# A minibinder for an Asp23/Gls24 family envelope stress response protein

The target, from Georgenia: MAEQRGAVRVTDRVVERIARTAVLQVDGVAPEGSTTGAIGGALGRTYPRVDCTVAGDHVRVSVEIEMLWPASAARVAREVQEAVADQLGRYAGLRADTVHVLVARVAAAAQEPRRVQ

The starting binder, 89 residues long: HGPLHAFARKEGNKLNIRLMESPKDFNNPLAYVIIDLGTSKILESGKVSQEELEKYPSKEKINEFLETVFEVFGLSEENREIIKKIFLQ

Co-folded model of the target and the binder:
Amino acid sequence: MAEQRGAVRVTDRVVERIARTAVLQVDGVAPEGSTTGAIGGALGRTYPRVDCTVAGDHVRVSVEIEMLWPASAARVAREVQEAVADQLGRYAGLRADTVHVLVARVAAAAQEPRRVQ
Amino acid sequence: HGPLHAFARKEGNKLNIRLMESPKDFNNPLAYVIIDLGTSKILESGKVSQEELEKYPSKEKINEFLETVFEVFGLSEENREIIKKIFLQ
Repeated sequence: MAEQRGAVRVTDRVVERIARTAVLQVDGVAPEGSTTGAIGGALGRTYPRVDCTVAGDHVRVSVEIEMLWPASAARVAREVQEAVADQLGRYAGLRADTVHVLVARVAAAAQEPRRVQ
Repeated sequence: HGPLHAFARKEGNKLNIRLMESPKDFNNPLAYVIIDLGTSKILESGKVSQEELEKYPSKEKINEFLETVFEVFGLSEENREIIKKIFLQ
């Protein structure tokens, strides 16, 4: 069993933390423990989920998010990709050649339009 | 009535879409479907009466949410039609 895939180190938790923080700063991404996406503990999943694979000074990132409707899926995904790449470059010195964003959950509290009258 | 909560989650080929009064009501939704996107088979579905659903946001808002879900998960036209039938009819 290969104990090390590329330059995997103790800092992997730090890399994932940087990426998760970047994801959470994007408007339209549900915060951890969001009440609109919080389905008791029965579902077991909290978002965002981040998986980083570091090789040398490069990183492949996979992110699963809960998106807050009515935010645009295209905008949210693009901004997540950009924020993750920027933050990993800035704070970890890593090139994020691939930032894959999967919207795993879409949640909304339907907001009533203002009533006429 | 307050806002209607909506939820959609894809796990593998299974898509679970639910309309609820509250996140706490995940197991007691106003309307839901669980569908296998690969076979287009409804695995489970349910819906309260149309009269009861009309106490909440219009079908327009539900349709807008569904269109987002269809786009996000890249659903086939067949699967979109099946889902629309459950929630909008």

The site on the target includes a strand running through V103, R105, V106, A107 and A108, the nearby W69, and a loop stretch containing T35, I39, L43, R45 and Y47. Every structure and binding change described here is a computational prediction, not an observation.

Each variant is made from the current lead, the best design so far, and compared with it. Changes always refer to binder residues. The first lead is the starting design, which cannot be placed reliably on the target and so has no contacts to describe.

## Strand 1 and helix 2 of the binder

A6G removes a methyl group from strand 1. The change is computed to be unfavorable, and the binder remains unplaced. Glycine generally destabilizes strands, which may be the cost here.

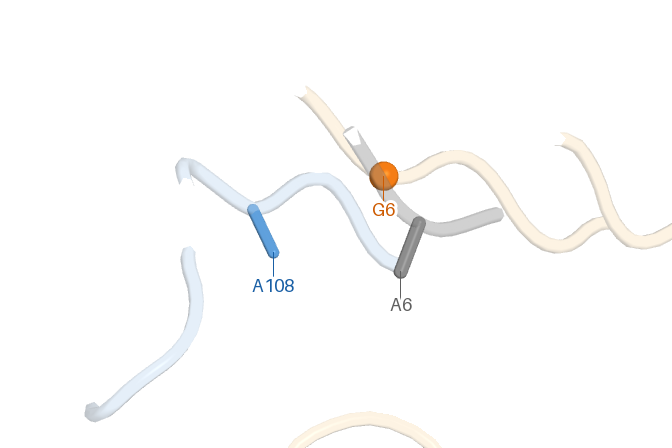
A6G near target A108, with the old side chain in gray, the new one in orange and target residues in blue. Here and below, any dashes link polar atoms that lie close in one sampled model; a bond that most other predictions lack is treated as absent in the text.

F73L exchanges an aromatic ring in helix 2 for a smaller, branched side chain. This is computed to be unfavorable. With no dependable pose on either side of the comparison, contacts offer no explanation.

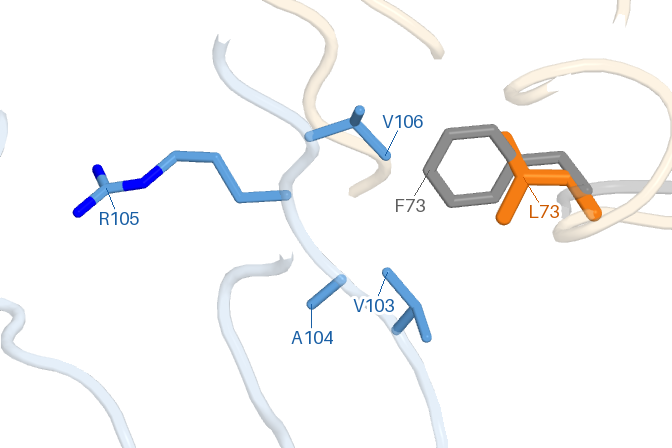
F73L beside target V103, A104, R105 and V106.

A8L+E64L+F65L puts leucine at one position in strand 1 and two in helix 2. The combination is predicted to be unfavorable. The pose is still unresolved, and the three effects cannot be separated.

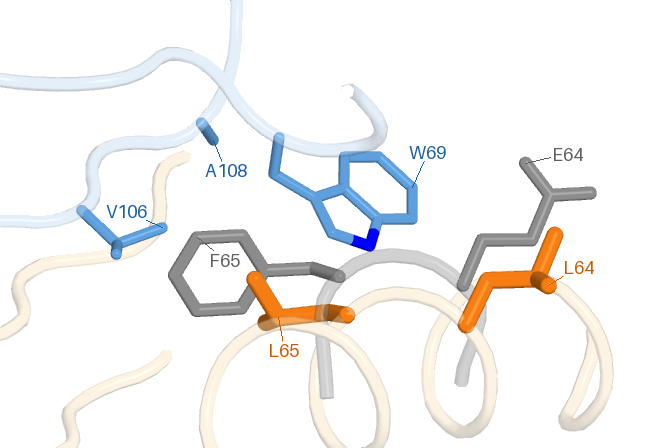
F65L and E64L with target W69, V106 and A108.

F65L takes one of those helix changes alone. It too is computed to be unfavorable, again without a settled pose. Leucine may be a poor substitute for the broad phenylalanine ring.

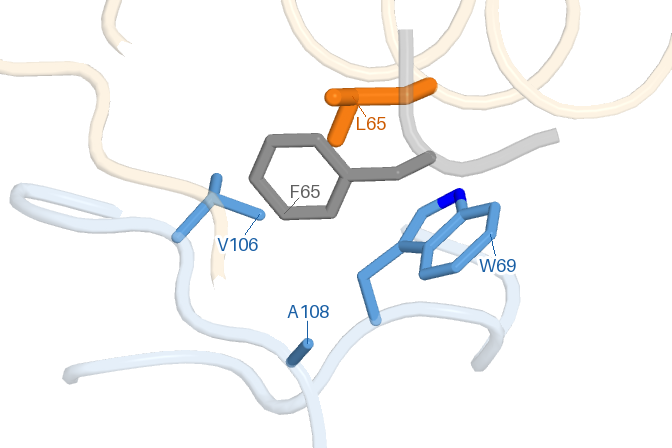
F65L with target W69, V106 and A108.

A8V+K61E+F65M enlarges a strand residue, reverses a charge in helix 2 and replaces that same ring with a flexible chain. The prediction is unfavorable. No reliable complex emerges to show which change is responsible.

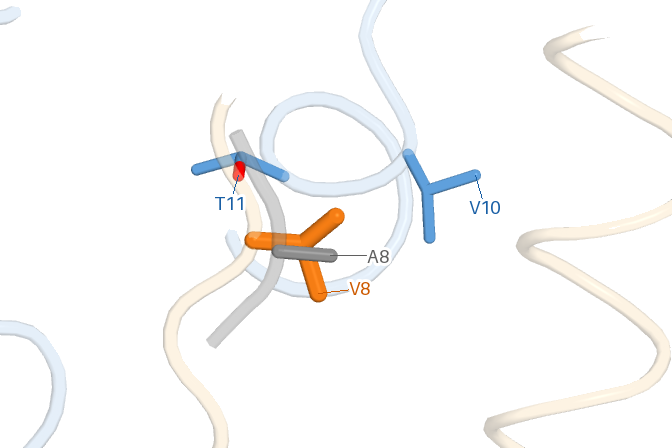
A8V near target V10 and T11, with the old binder overlaid on the new pose.

E64R turns a negative side chain in helix 2 into a long, positive one. This is computed to be strongly favorable, and the variant becomes the current lead. The binder now has a defined pose, in which R64 lies against target W69 and makes a backbone hydrogen bond to it. Arginine often sits well on tryptophan, offering both a long hydrocarbon stem and a flat, charged tip, which may explain the gain.

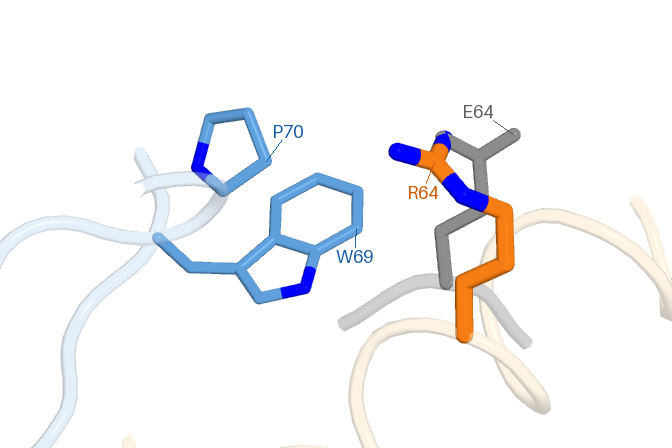
E64R beside target W69 and P70.

## The strand edge and the neighboring target loop

R9E+N16D+F26M changes strand 1, strand 2 and a loop. In the current lead, R9 hydrogen-bonds to the backbone of target L43 and rests on R105, close to the like charges of both R45 and R105. N16 has no lasting contact, while F26 lies against target T35, I39 and L43.

Together the changes are computed to be favorable, and all three are carried forward. E9 hydrogen-bonds to target Y47 and contacts R105, while D16 only grazes I39, and M26 brushes T35 and T36. Binder F7 and K61 gain contacts with target R105 and W69 respectively, and binder L4 loses its hold on W69 and A108. Relief of charge repulsion is a plausible reason, though this variant isolates none of the changes.

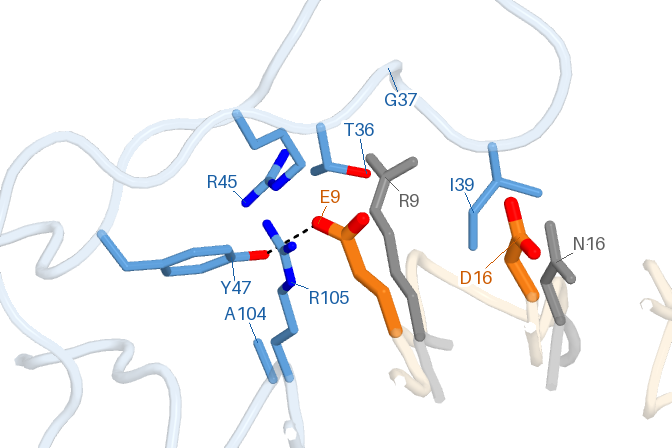
R9E and N16D among target residues including I39, R45, Y47 and R105.

A6M+A8V+F73H alters two strand residues that pair, backbone to backbone, with target A108 and V106. It also replaces F73, which rests on target A104 and V106. The computed effect is strongly unfavorable, and the defined pose is lost. Crowding along the paired strands or a more polar ring at 73 could contribute.

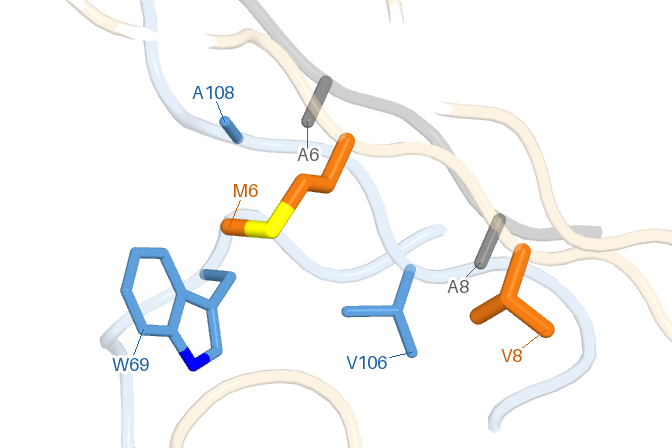
A6M and A8V with target W69, V106 and A108.

A6L enlarges only the residue that pairs with target A108. The change is computed to be neutral, so the lead keeps alanine. L6 makes the same backbone hydrogen bond, suggesting that this position contributes mainly through its main chain and has room for more than a methyl group.

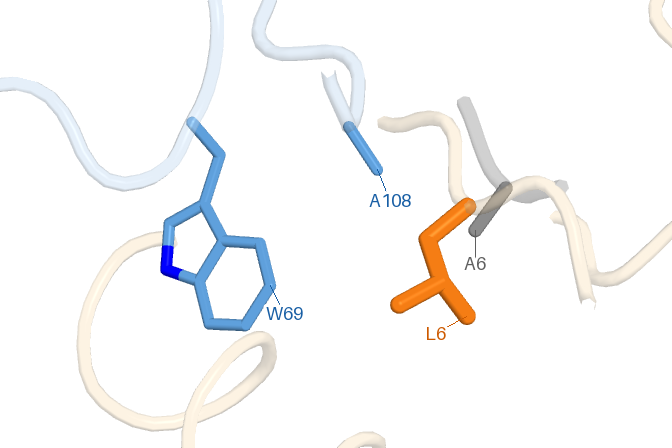
A6L with target W69 and A108.

A8F+M26N+I34W adds two large rings and makes a loop residue polar. A8 pairs with target V106, M26 lightly touches T35 and T36, and I34, in strand 3, just reaches G40. This set is computed to be highly unfavorable. The binder can no longer be placed reliably, perhaps because the rings disturb its fold or the strand pairing.

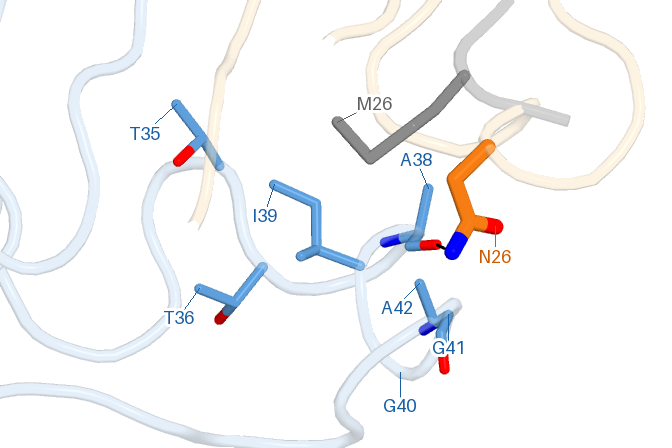
M26N beside the target loop, including T35, T36 and I39.

F7I changes the residue between the two paired alanines, where phenylalanine touches target R105. The change is computed to be favorable and joins the current lead. I7 keeps that contact and also reaches target T35 and A107. Isoleucine's branched shape favors strands and seems to fit this surface better than a flat ring.

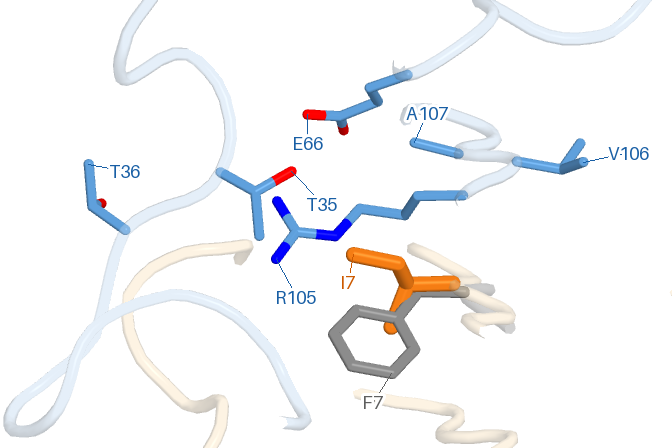
F7I with target residues including T35, R105 and A107.

N27G removes a loop side chain that leans on target I39. The prediction is essentially unchanged, and the lead retains N27. Glycine makes no lasting contact, so the I39 interaction appears to contribute little.

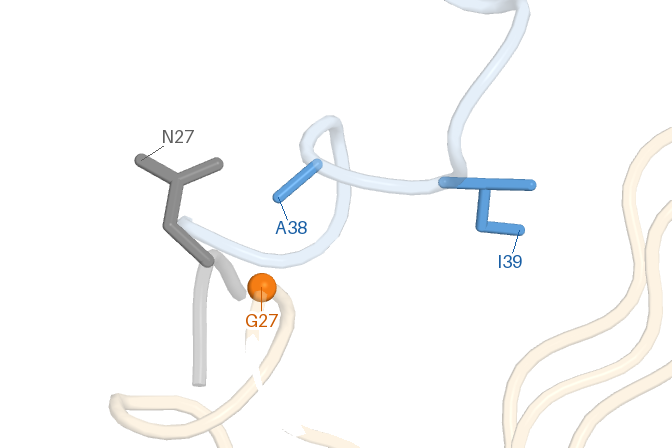
N27G beside target A38 and I39.

E11Y+R18V+F73E replaces E11, which forms a salt bridge with target R45, and R18, which skims A42. It also puts a charge where F73 meets target A104 and V106. The result is computed to be very unfavorable, with no dependable pose remaining. Losing the ion pair and placing an acid against nonpolar residues are both possible causes.

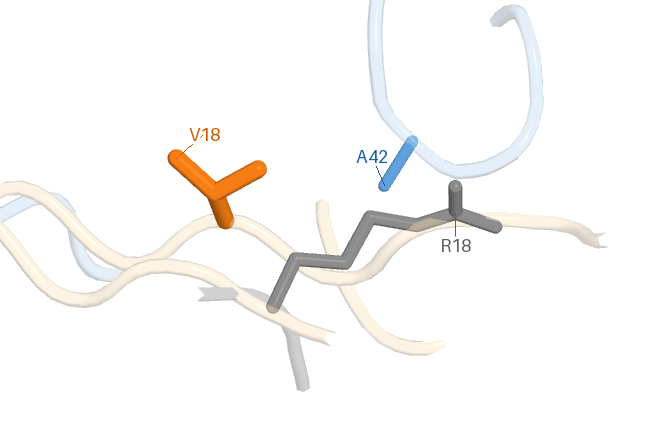
R18V near target A42, with the variant overlaid on the earlier design's pose.

A6L+A8V+E9D falls entirely within strand 1. A6 and A8 pair with target A108 and V106. In the current lead, E9 forms a salt bridge with target R105, hydrogen-bonds to Y47 and the L43 backbone, and lies against all three. The trio is computed to be strongly unfavorable, and the pose becomes uncertain. Since A6L was tolerated alone, suspicion falls on the other two changes.

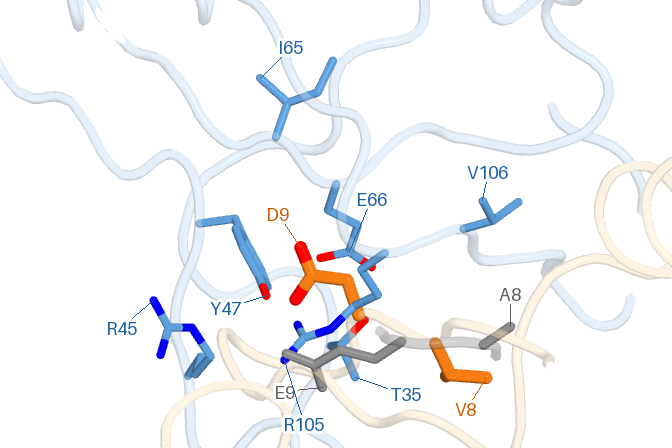
E9D and A8V with target R45, Y47, R105 and V106, the variant overlaid on the earlier design's pose.

E9T+P23V+F73L removes that same glutamate, a loop proline that grazes target T36, and the ring resting on A104 and V106. The computed outcome is unfavorable, although the binder stays docked. T9 still touches target L43 and hydrogen-bonds to R105, but lacks the salt bridge and the hydrogen bonds to Y47 and L43. V23 brushes target T35 and T36, L73 only just reaches V103, and binder H5 loses its hydrogen bond to the A108 backbone. The thinner network at position 9 may account for part of the loss.

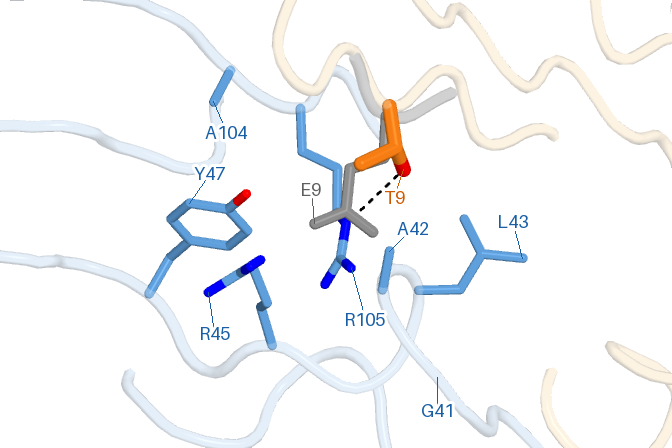
E9T with target residues including L43, R45, Y47 and R105.

## The surfaces around target W69 and R105

F73A cuts the ring that contacts target A104 and V106 down to a methyl group. This is computed to be neutral and is not adopted. The alanine makes no persistent contact, and binder H5, I7 and K61 each lose an interaction. Meanwhile, binder L4 gains target W69 and A108, and M26 gains I39, which may compensate. The ring thus seems dispensable here, and the contacts do not explain why leucine fared poorly in the starting design.

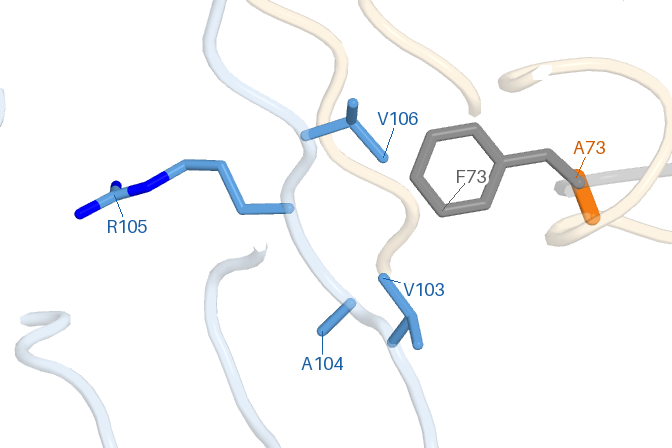
F73A beside target V103, A104, R105 and V106.

F65D puts a short acid in place of the ring nestled among target W69, V106 and A108. The change is computed to be strongly unfavorable. D65 holds no contact and the binder shifts, losing the hydrogen bonds from H5 and A6 to target A108 and the contact between K61 and W69. New contacts from binder L4 and F73 do not make up for this. F65 probably anchors the helix on a hydrophobic patch, consistent with the earlier cost of leucine.

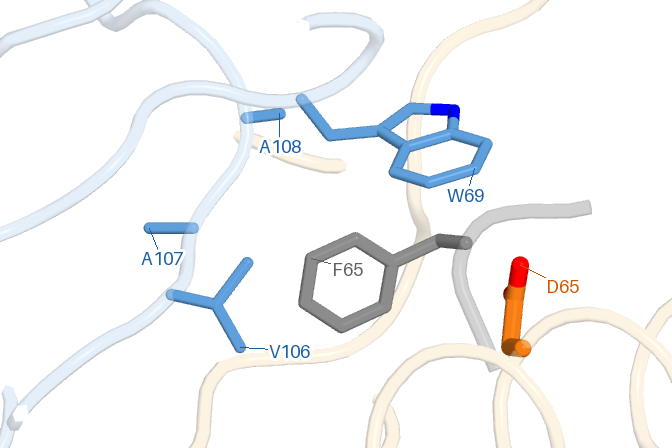
F65D with target W69, V106, A107 and A108.

E9D alone keeps the negative charge but shortens the side chain linking target L43, Y47 and R105 by one carbon. The computed effect is a large, unfavorable one, and the binder loses its defined pose. Aspartate probably cannot reach the same partners, and it is less suited to strands. This change could by itself explain the result for A6L+A8V+E9D.

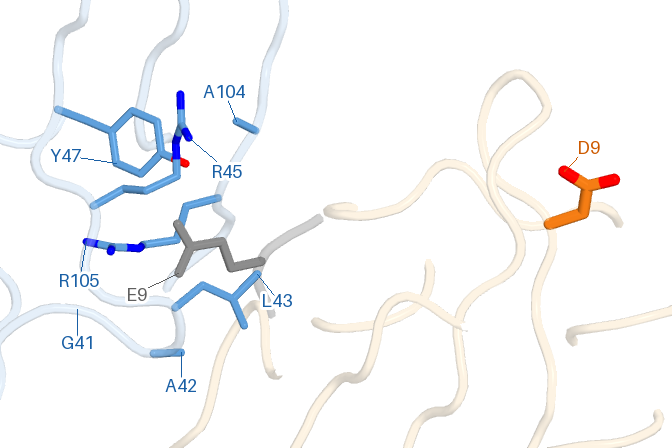
E9D near target L43, Y47 and R105, with the variant overlaid on the earlier design's pose.

R64Y offers an aromatic ring where arginine lies against target W69. The swap is computed to be unfavorable. Y64 still contacts W69, but binder H5 loses its hydrogen bond to target A108, and I7 loses A107. Touching the tryptophan is apparently not enough, and arginine's charge or flexibility may matter too.

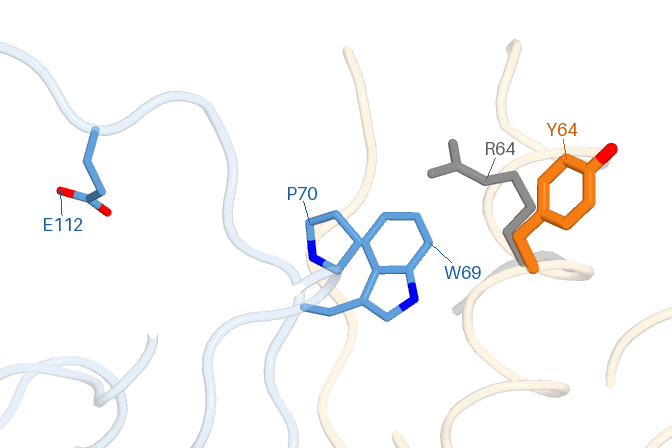
R64Y with target W69, P70 and E112.

## What the target wants from a binder

The best design carries F7I+R9E+N16D+F26M+E64R and is predicted to bind far better than the start, with a confidently modelled interface.

Final sequence: HGPLHAIAEKEGNKLDIRLMESPKDMNNPLAYVIIDLGTSKILESGKVSQEELEKYPSKEKINRFLETVFEVFGLSEENREIIKKIFLQ

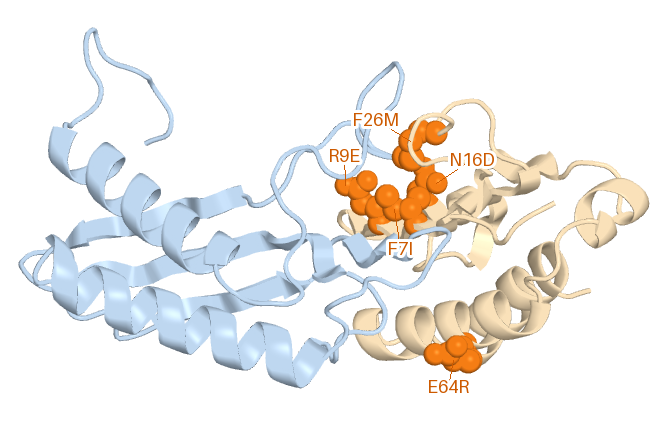
The final complex, with the target in pale blue, the binder in pale orange and side chains that differ from the start as orange spheres.

The predictions favor a binder strand that pairs with the target's, through backbone hydrogen bonds from A6, A8 and K10 to target A108, V106 and A104. Position 6 accepts alanine or leucine, while glycine is best avoided. Alanine is the safest choice at 8, since every variant enlarging it fared worse, though none tested it alone. At 7, isoleucine is preferred to phenylalanine.

Beside the target's arginines, the predictions favor acidic side chains with enough reach. Glutamate at 9 joins target L43, Y47 and R105, and aspartate is no substitute. Binder E11 pairs with target R45, although its contribution was never isolated.

Around target W69, the favored helix presents arginine at 64 and phenylalanine at 65, with K61 and T68 adding contacts. Acids at 64 or 65 are to be avoided, as are tyrosine at 64 and leucine at 65. The side chains of binder N27 and F73 appear less important, since either can be trimmed away with little predicted effect.